# Nanobody Design Against Streptomycetaceae Thioredoxin

The target was thioredoxin from Streptomycetaceae: MMLFTSPTCQPCKRIKPLVLEAFPNTEVVDITAAGSLKKMNQHDVYAVPTLITESGVGYIGEAIVSNFLKENAR

The starting nanobody, numbered sequentially along its chain, was: QVQLQESGGGLVQPGGSLRLSCSASGSSVIFAIMGWYRQALGKQRELVANINSDGRANYIDSVKGRFTISRDNAKNMVYLQMNSLKPEDTAVYFCNALVVIEGSDGDDNFYWGQGTQVTVSS

Predicted starting complex, target first:
């Protein structure tokens, strides 16, 4: 799991702890950090928050990520 | 309403230089990250460079040392100085920005312009 975030993103701040609680091994990617452009290009990421699953499926936005967590988290 | 307008593309020989400009406008918005992506014919688009509002820049490896991104926060302008151009830099270049709508709890989305063609050919 990869979660793309930015430091100024309020929805990211709300959803990040929920993602990490459900999927503790999630890699959190700050889109402002060095090396982030490569990962964004690899996964075609153009919004935050965006959750990329291990199968490569993208969930874009707080509402969609939250719904994914309700359906898939244990 | 957010608008991004690119300029400065053209035809240049290998080893040459071009400077791209992008004017960003919008009511009640902050342009948190500004940048450039490109798409060459028959290839996937790729983010090339971005710059935060504090001036910190990031580049993909293939342009590092040749391209320099800068911004003017007062004018909401972003620039891409492209030096030592190679044929593989030939693409349509798009300005993009991560936009924060003031007073909104909503997600941050990238916006982009119409693109400007850069052609590096002998």
């Amino acid at each position: 799991m990869m979660l793309f975030t930015s430091p100024t993103c309020q929805p990211c701040k709300r959803i990040k702890p929920l993602v990490l609680e459900a999927f503790p091994n999630t890699e959190v990617v700050d889109i402002t950090a060095a090396g982030s452009l490569k990962k964004m290009n690899q996964h075609d990421v153009y919004a935050v928050p965006t959750l990329i699953t291990e199968s490569g499926v993208g969930y874009i936005g707080e509402a969609i990520v939250s719904n994914f967590l309700k359906e898939n988290a244990r | 309403q957010v608008q991004l307008q690119e300029s400065g593309g053209g035809l240049v020989q290998p080893g040459g230089s071009l400077r791209l400009s992008c004017s960003a406008s919008g009511s009640s918005v902050i342009f948190a990250i500004m940048g450039w992506y490109r798409q060459a014919l028959g290839k996937q688009r790729e983010l090339v460079a971005n710059i935060n509002s504090d001036g910190r820049a990031n580049y993909i490896d293939s342009v590092k040392g040749r391209f320099t991104i800068s911004r003017d926060n007062a004018k909401n302008m972003v620039y891409l100085q492209m030096n030592s151009l190679k044929p593989e830099d030939t693409a349509v270049y798009f300005c993009n920005a991560l936009v924060v709508i003031e007073g909104s709890d909503g997600d941050d989305n990238f916006y982009w312009g119409q693109g400007t063609q850069v052609t590096v050919s002998s």

All structures and effects on binding here came from a prediction model and are presumably reasonable guesses, not measurements.

## CDR1 and CDR2 facing the target's Ile31 and Thr32

Round 1 introduced I33D and N52R into the starting nanobody, and predicted affinity decreased. Binder Ile33 had rested against target Ile31 and Thr32, which aspartate only grazed, while Arg52 kept the contact Asn52 had made with Thr32. The pose shifted, adding contacts elsewhere but breaking the salt bridge from binder Arg45 to target Asp44. Either mutation could have been responsible, and the starting design remained the parent.

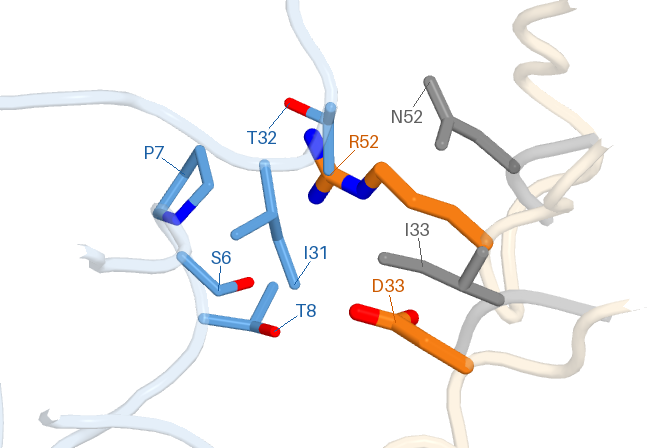
I33D and N52R near target Ile31 and Thr32, with old side chains gray, new ones orange and target residues blue. The close-ups each come from a single predicted structure, whose polar contacts are dashed; the text goes by what most predictions agree on, which may be fewer bonds.

In round 2, N50W lowered predicted affinity. Binder Asn50 had only brushed target Ile31 and Leu37, whereas tryptophan packed against Leu37. That added contact did not explain the decrease.

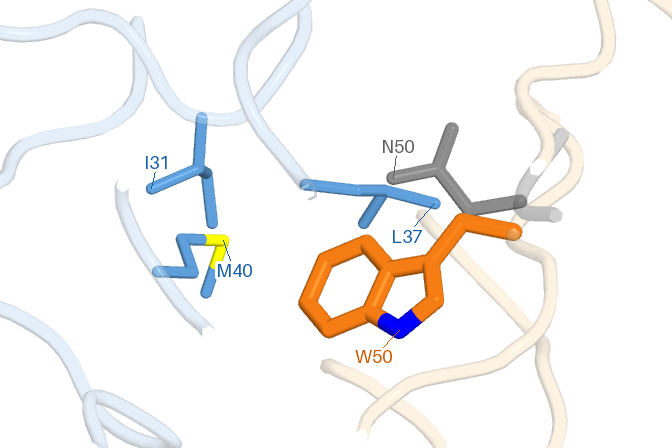
N50W beside target Ile31, Leu37 and Met40.

## CDR3 position 110 and the CDR2 contacts

Round 3 tested F110I, and predicted affinity fell sharply. Binder Phe110 had nestled against target Ile31, Met40 and Tyr46, with a backbone hydrogen bond to Tyr46. The variant could not be placed reliably, suggesting that a branched hydrophobic side chain was a poor substitute for the flat ring.

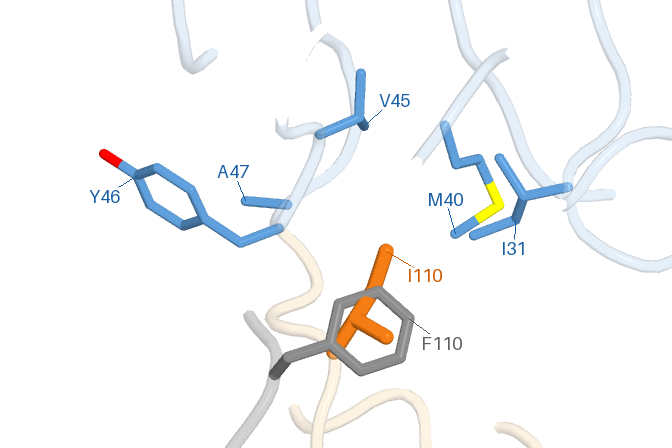
F110I among target Ile31, Met40 and Tyr46.

Round 4 paired R56T with F110D, and predicted affinity went down. Binder Arg56 had hydrogen-bonded to target Thr32, but neither new residue held a stable contact, and the nanobody shifted. Threonine lacks arginine's reach, and aspartate is costly to bury among nonpolar groups, so both may have contributed.

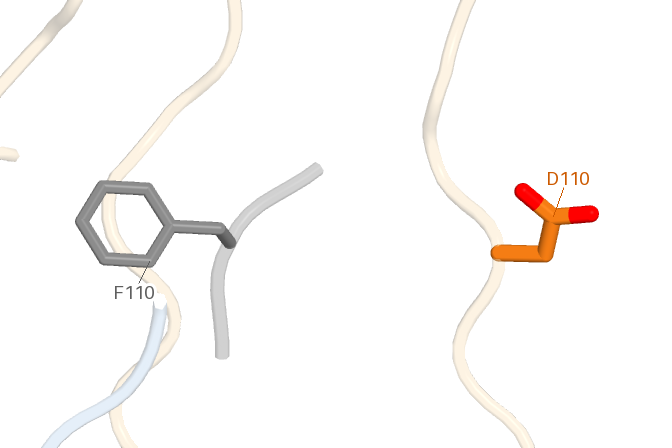
F110D, with the parent laid onto the new pose and no target residue close enough to draw.

With N50T and F110Y in round 5, predicted affinity was essentially unchanged. Binder Thr50 packed against target Leu37, while Tyr110 retained only the packing on Tyr46. In a shifted pose, binder Val99 formed backbone hydrogen bonds with target Tyr46 and Val48, perhaps offsetting the losses. The parent was kept.

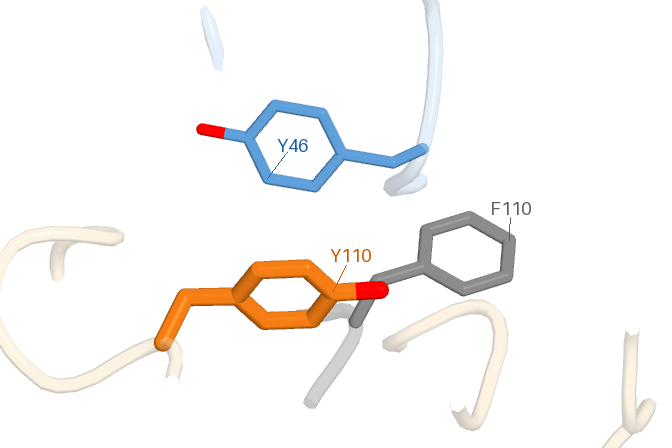
F110Y beside target Tyr46, with the parent laid onto the new pose.

Round 6 brought N58Y and a large decrease in predicted affinity. Binder Asn58 had hydrogen-bonded to the backbone of target Thr32 while lying against Leu37. No dependable pose emerged with tyrosine, which was probably too long to do both jobs.

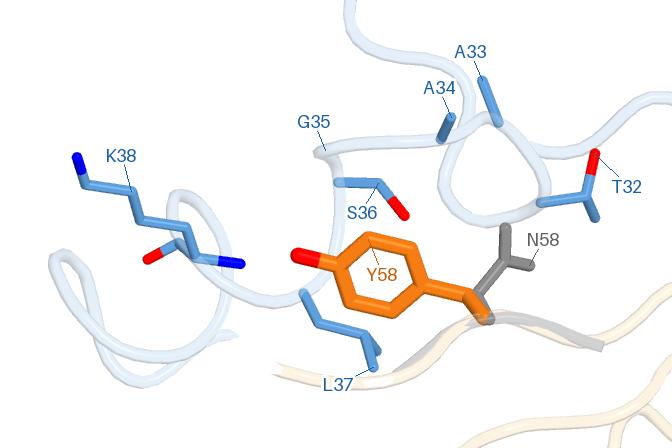
N58Y laid onto the parent's pose, near target Thr32 and Leu37.

F110H, in round 7, reduced predicted affinity and left the binding pose uncertain. Histidine kept a ring, but a smaller, more polar one, presumably less suited to target Ile31 and Met40.

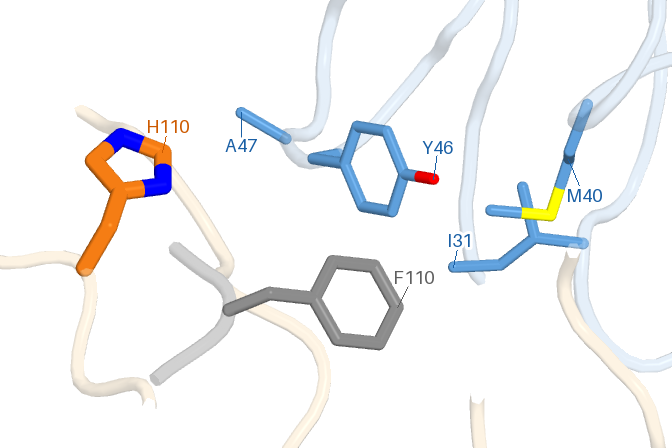
F110H laid onto the parent's pose, near target Ile31, Met40 and Tyr46.

Round 8 made R56D, and predicted affinity dropped steeply. A short acid replaced the long, basic side chain that had hydrogen-bonded to target Thr32, and the complex could no longer be modelled with confidence. Lost reach, reversed charge or both may have mattered.

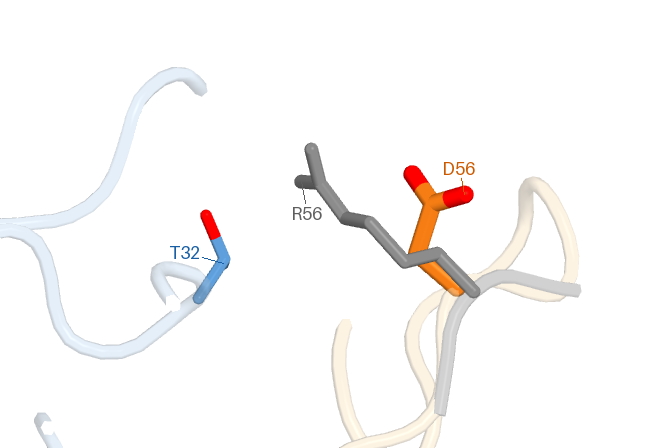
R56D laid onto the parent's pose, near target Thr32.

## CDR2 along the target's Thr32 and Leu37

In round 9, Y59L left predicted affinity about the same and was not adopted. Both side chains merely skimmed target Leu37, so this binder position appeared peripheral.

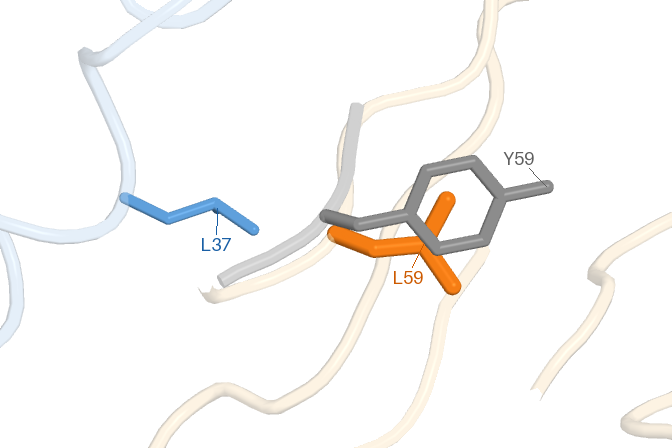
Y59L near target Leu37.

Round 10 tried N52R alone, and predicted affinity decreased. Arginine still lay against target Thr32, but binder Arg45 lost its salt bridge to target Asp44, and binder Arg45 and Leu47 both lost contact with target Tyr46. The same framework losses had appeared in round 1, suggesting that arginine here disturbed how the nanobody sat.

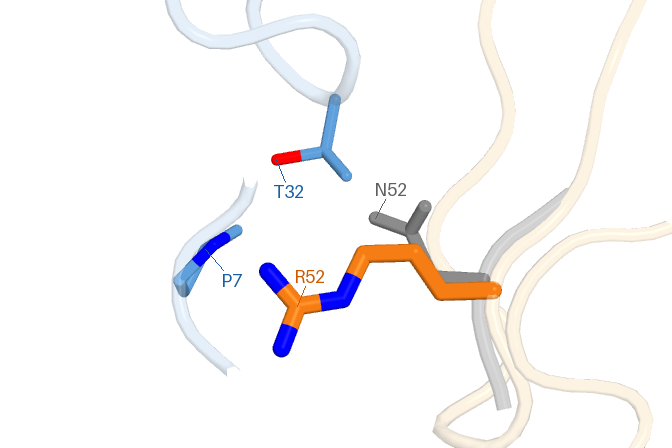
N52R beside target Pro7 and Thr32.

N52L followed in round 11, with no appreciable change in predicted affinity. Leucine preserved the packing on target Thr32, although binder Arg56 lost its hydrogen bond there and binder Leu98 left target Val48. Position 52 apparently did not need a polar group. The parent stayed unchanged.

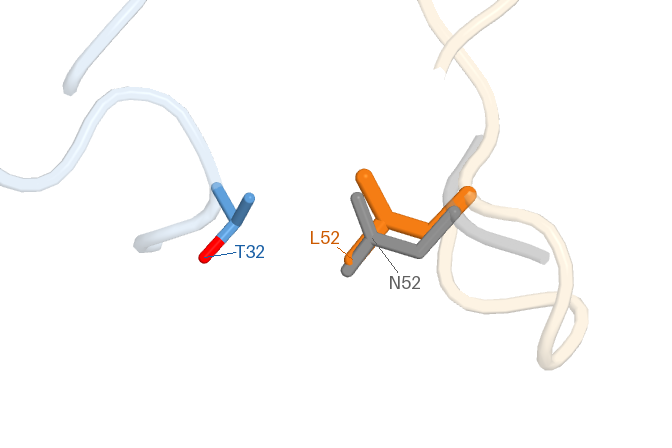
N52L beside target Thr32.

For N58K in round 12, predicted affinity declined greatly, and no reliable pose was found. Lysine can donate hydrogen bonds, but its long, charged chain probably could not reproduce asparagine's close fit against the target's Thr32 backbone and Leu37.

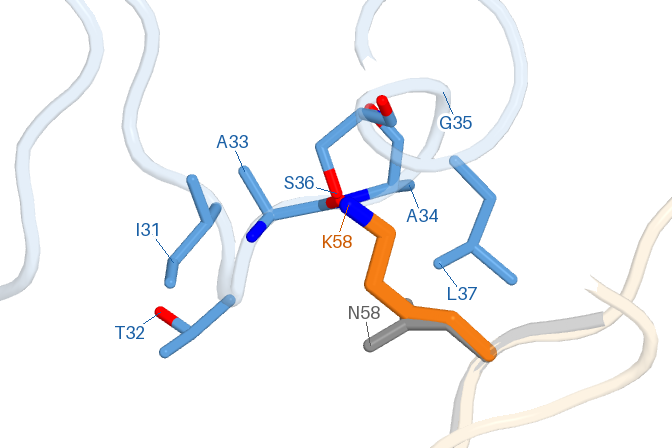
N58K laid onto the parent's pose, near target Thr32 and Leu37.

## CDR3 along the target's Tyr46–Val48 loop, with CDR1 and CDR2

Round 13 combined I33R with D108N, and predicted affinity plunged. Binder Ile33 had packed against target Ile31 and Thr32, and binder Asp108 had made a backbone hydrogen bond with target Val48. The variant's placement was uncertain. A bulky charge at position 33 was a plausible cause, since asparagine could in principle keep a backbone bond, but the mutations were not tested separately.

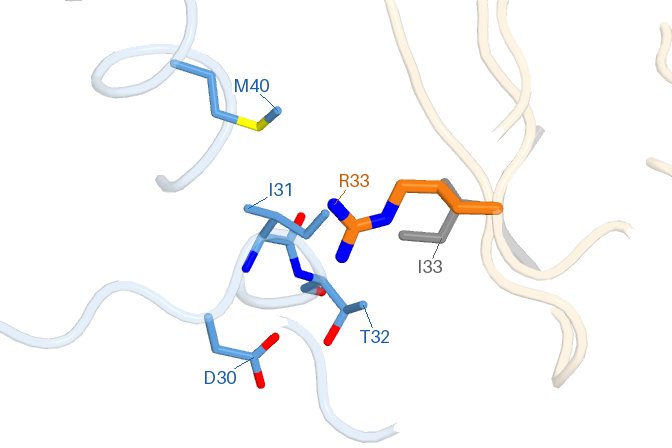
I33R laid onto the parent's pose, near target Ile31 and Thr32.

Round 14 combined N52I with D108L, and predicted affinity increased. Binder Ile52 still packed on target Thr32. Binder Leu108 kept the backbone bond to target Val48 and added packing against Cys9 and Val48, both suitable partners for a nonpolar side chain. As with N52L, binder Arg56 lost its original bond to Thr32 and binder Leu98 left Val48. The new packing offered a likely explanation, though neither mutation was isolated. This variant became the parent.

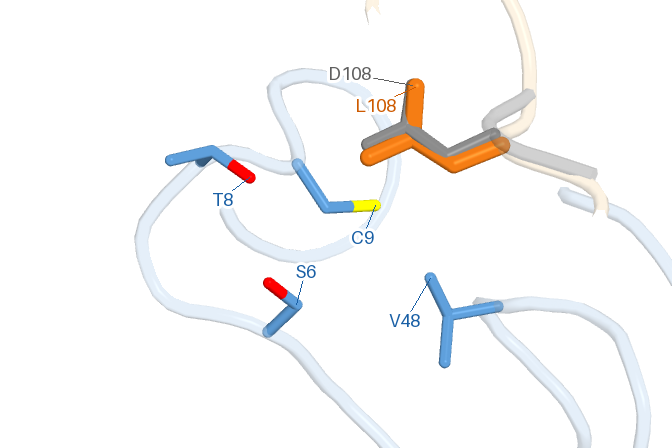
D108L beside target Cys9 and Val48.

In round 15, N109Y raised predicted affinity greatly. Binder Asn109 had scarcely reached target Tyr46 and Ala47, whereas tyrosine packed against both, and binder Trp112 also gained contact with Tyr46. The larger ring probably covered surface that asparagine had left exposed. N109Y joined N52I and D108L in the new parent.

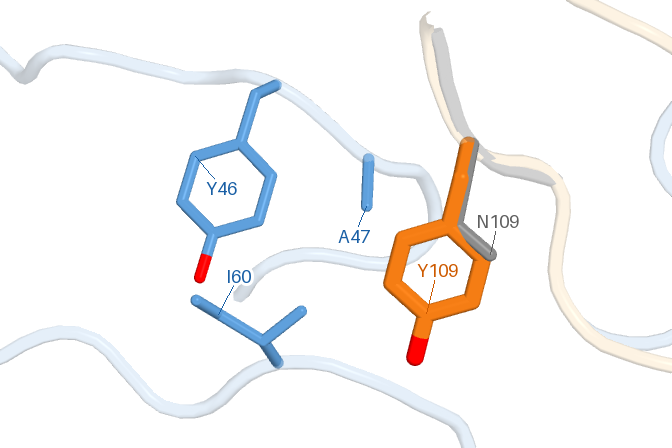
N109Y beside target Tyr46, Ala47 and Ile60.

Round 16 applied L108D and F110D, producing a large decrease in predicted affinity. Neither aspartate stayed in contact with the target, so the packing and backbone bonds at both positions vanished. The pose shifted, and binder Asp105 lost its salt bridge to target Arg14. Two charges facing largely nonpolar surface presumably dislodged CDR3.

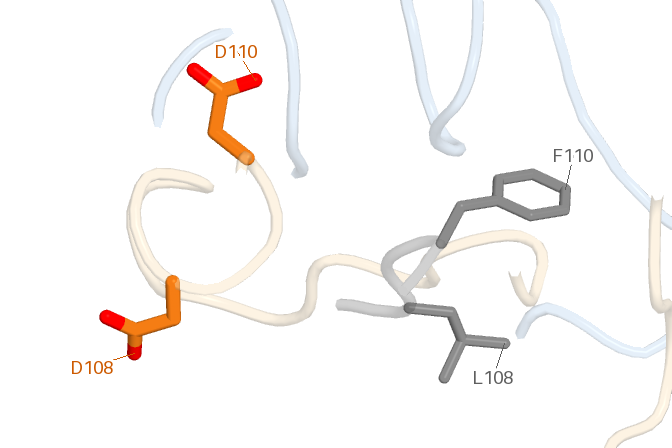
L108D and F110D, with the parent laid onto the new pose and no target residue close enough to draw.

With R56S and G106F in round 17, predicted affinity decreased. The parent's Arg56 had hydrogen-bonded to the backbone of target Thr32, a link serine did not maintain. Binder Phe106, like glycine before it, only grazed target Pro11. New contacts formed with target Gln10 and Ile60, but binder Trp112 left target Tyr46. The two mutations' effects could not be separated.

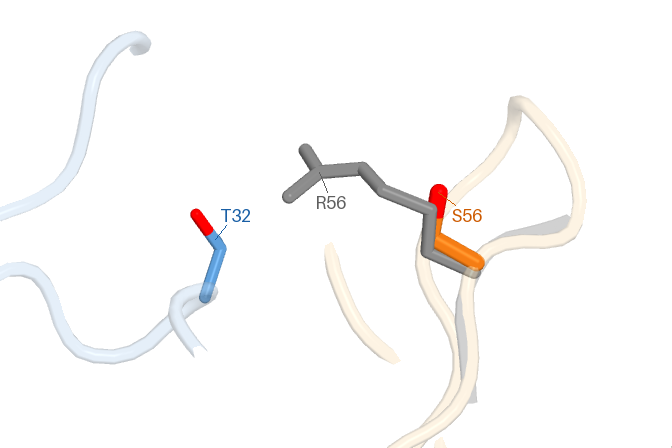
R56S near target Thr32.

Round 18 introduced L108M and Y109H, and predicted affinity fell steeply. Binder Met108 reproduced leucine's contacts with target Cys9 and Val48, while His109 touched target Ala47 but no longer packed on Tyr46. That loss pointed toward position 109, although methionine could also have contributed.

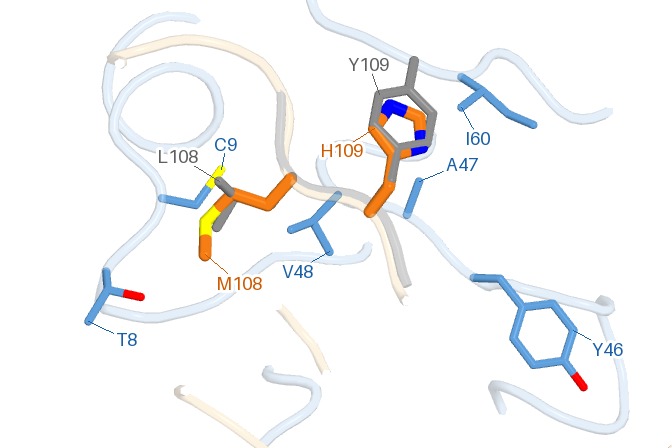
L108M and Y109H near target Cys9, Tyr46, Ala47 and Val48.

In round 19, G106V with Y109F also caused a large drop in predicted affinity. Binder Val106 hardly met target Pro11, Phe109 kept target Ala47 but lost Tyr46, and binder Asp105 lost its backbone hydrogen bond with target Arg14. Tyrosine's hydroxyl may have helped position the ring, or replacing flexible glycine may have strained the loop.

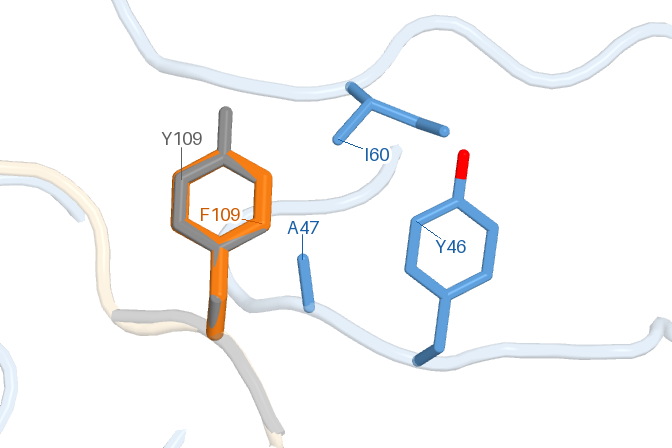
Y109F near target Tyr46, Ala47 and Ile60.

## The interface as a whole

The best design came from round 15 and carried N52I, D108L and N109Y. Its predicted affinity was far above that of the start, and its interface was modelled with confidence.

Its sequence was: QVQLQESGGGLVQPGGSLRLSCSASGSSVIFAIMGWYRQALGKQRELVANIISDGRANYIDSVKGRFTISRDNAKNMVYLQMNSLKPEDTAVYFCNALVVIEGSDGDLYFYWGQGTQVTVSS

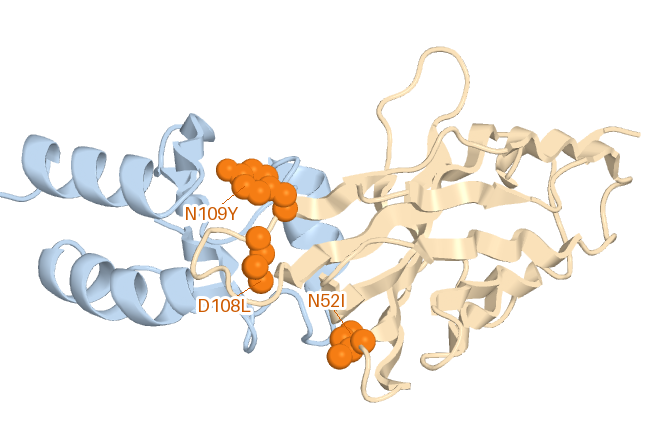
The final complex, with the target pale blue, the binder pale orange and side chains that differ from the start as orange spheres.

The predictions favored a hydrophobic and aromatic CDR3 stretch along the target's Tyr46–Val48 loop: leucine at 108 against Cys9 and Val48, tyrosine at 109 against Tyr46 and Ala47, and phenylalanine at 110 against Ile31, Met40 and Tyr46. Backbone hydrogen bonds from positions 108 and 110 secured this stretch.

Around target Thr32, they favored nonpolar Ile33, an uncharged residue of moderate size at 52, the long hydrogen-bond donor Arg56 and the compact amide Asn58. The best design also retained salt bridges from binder Arg45 to target Asp44 and from binder Asp105 to target Arg14, plus framework packing from Leu47 and Ile60 onto target Leu37, although these positions were never mutated.

The predictions argued against tryptophan at binder position 50, arginine at 52, aspartate at 56, long side chains at 58, and isoleucine or histidine at 110. On evidence from paired mutations only, they also discouraged charges at 33 or 110, larger residues in place of Gly106, and substitutes for Tyr109.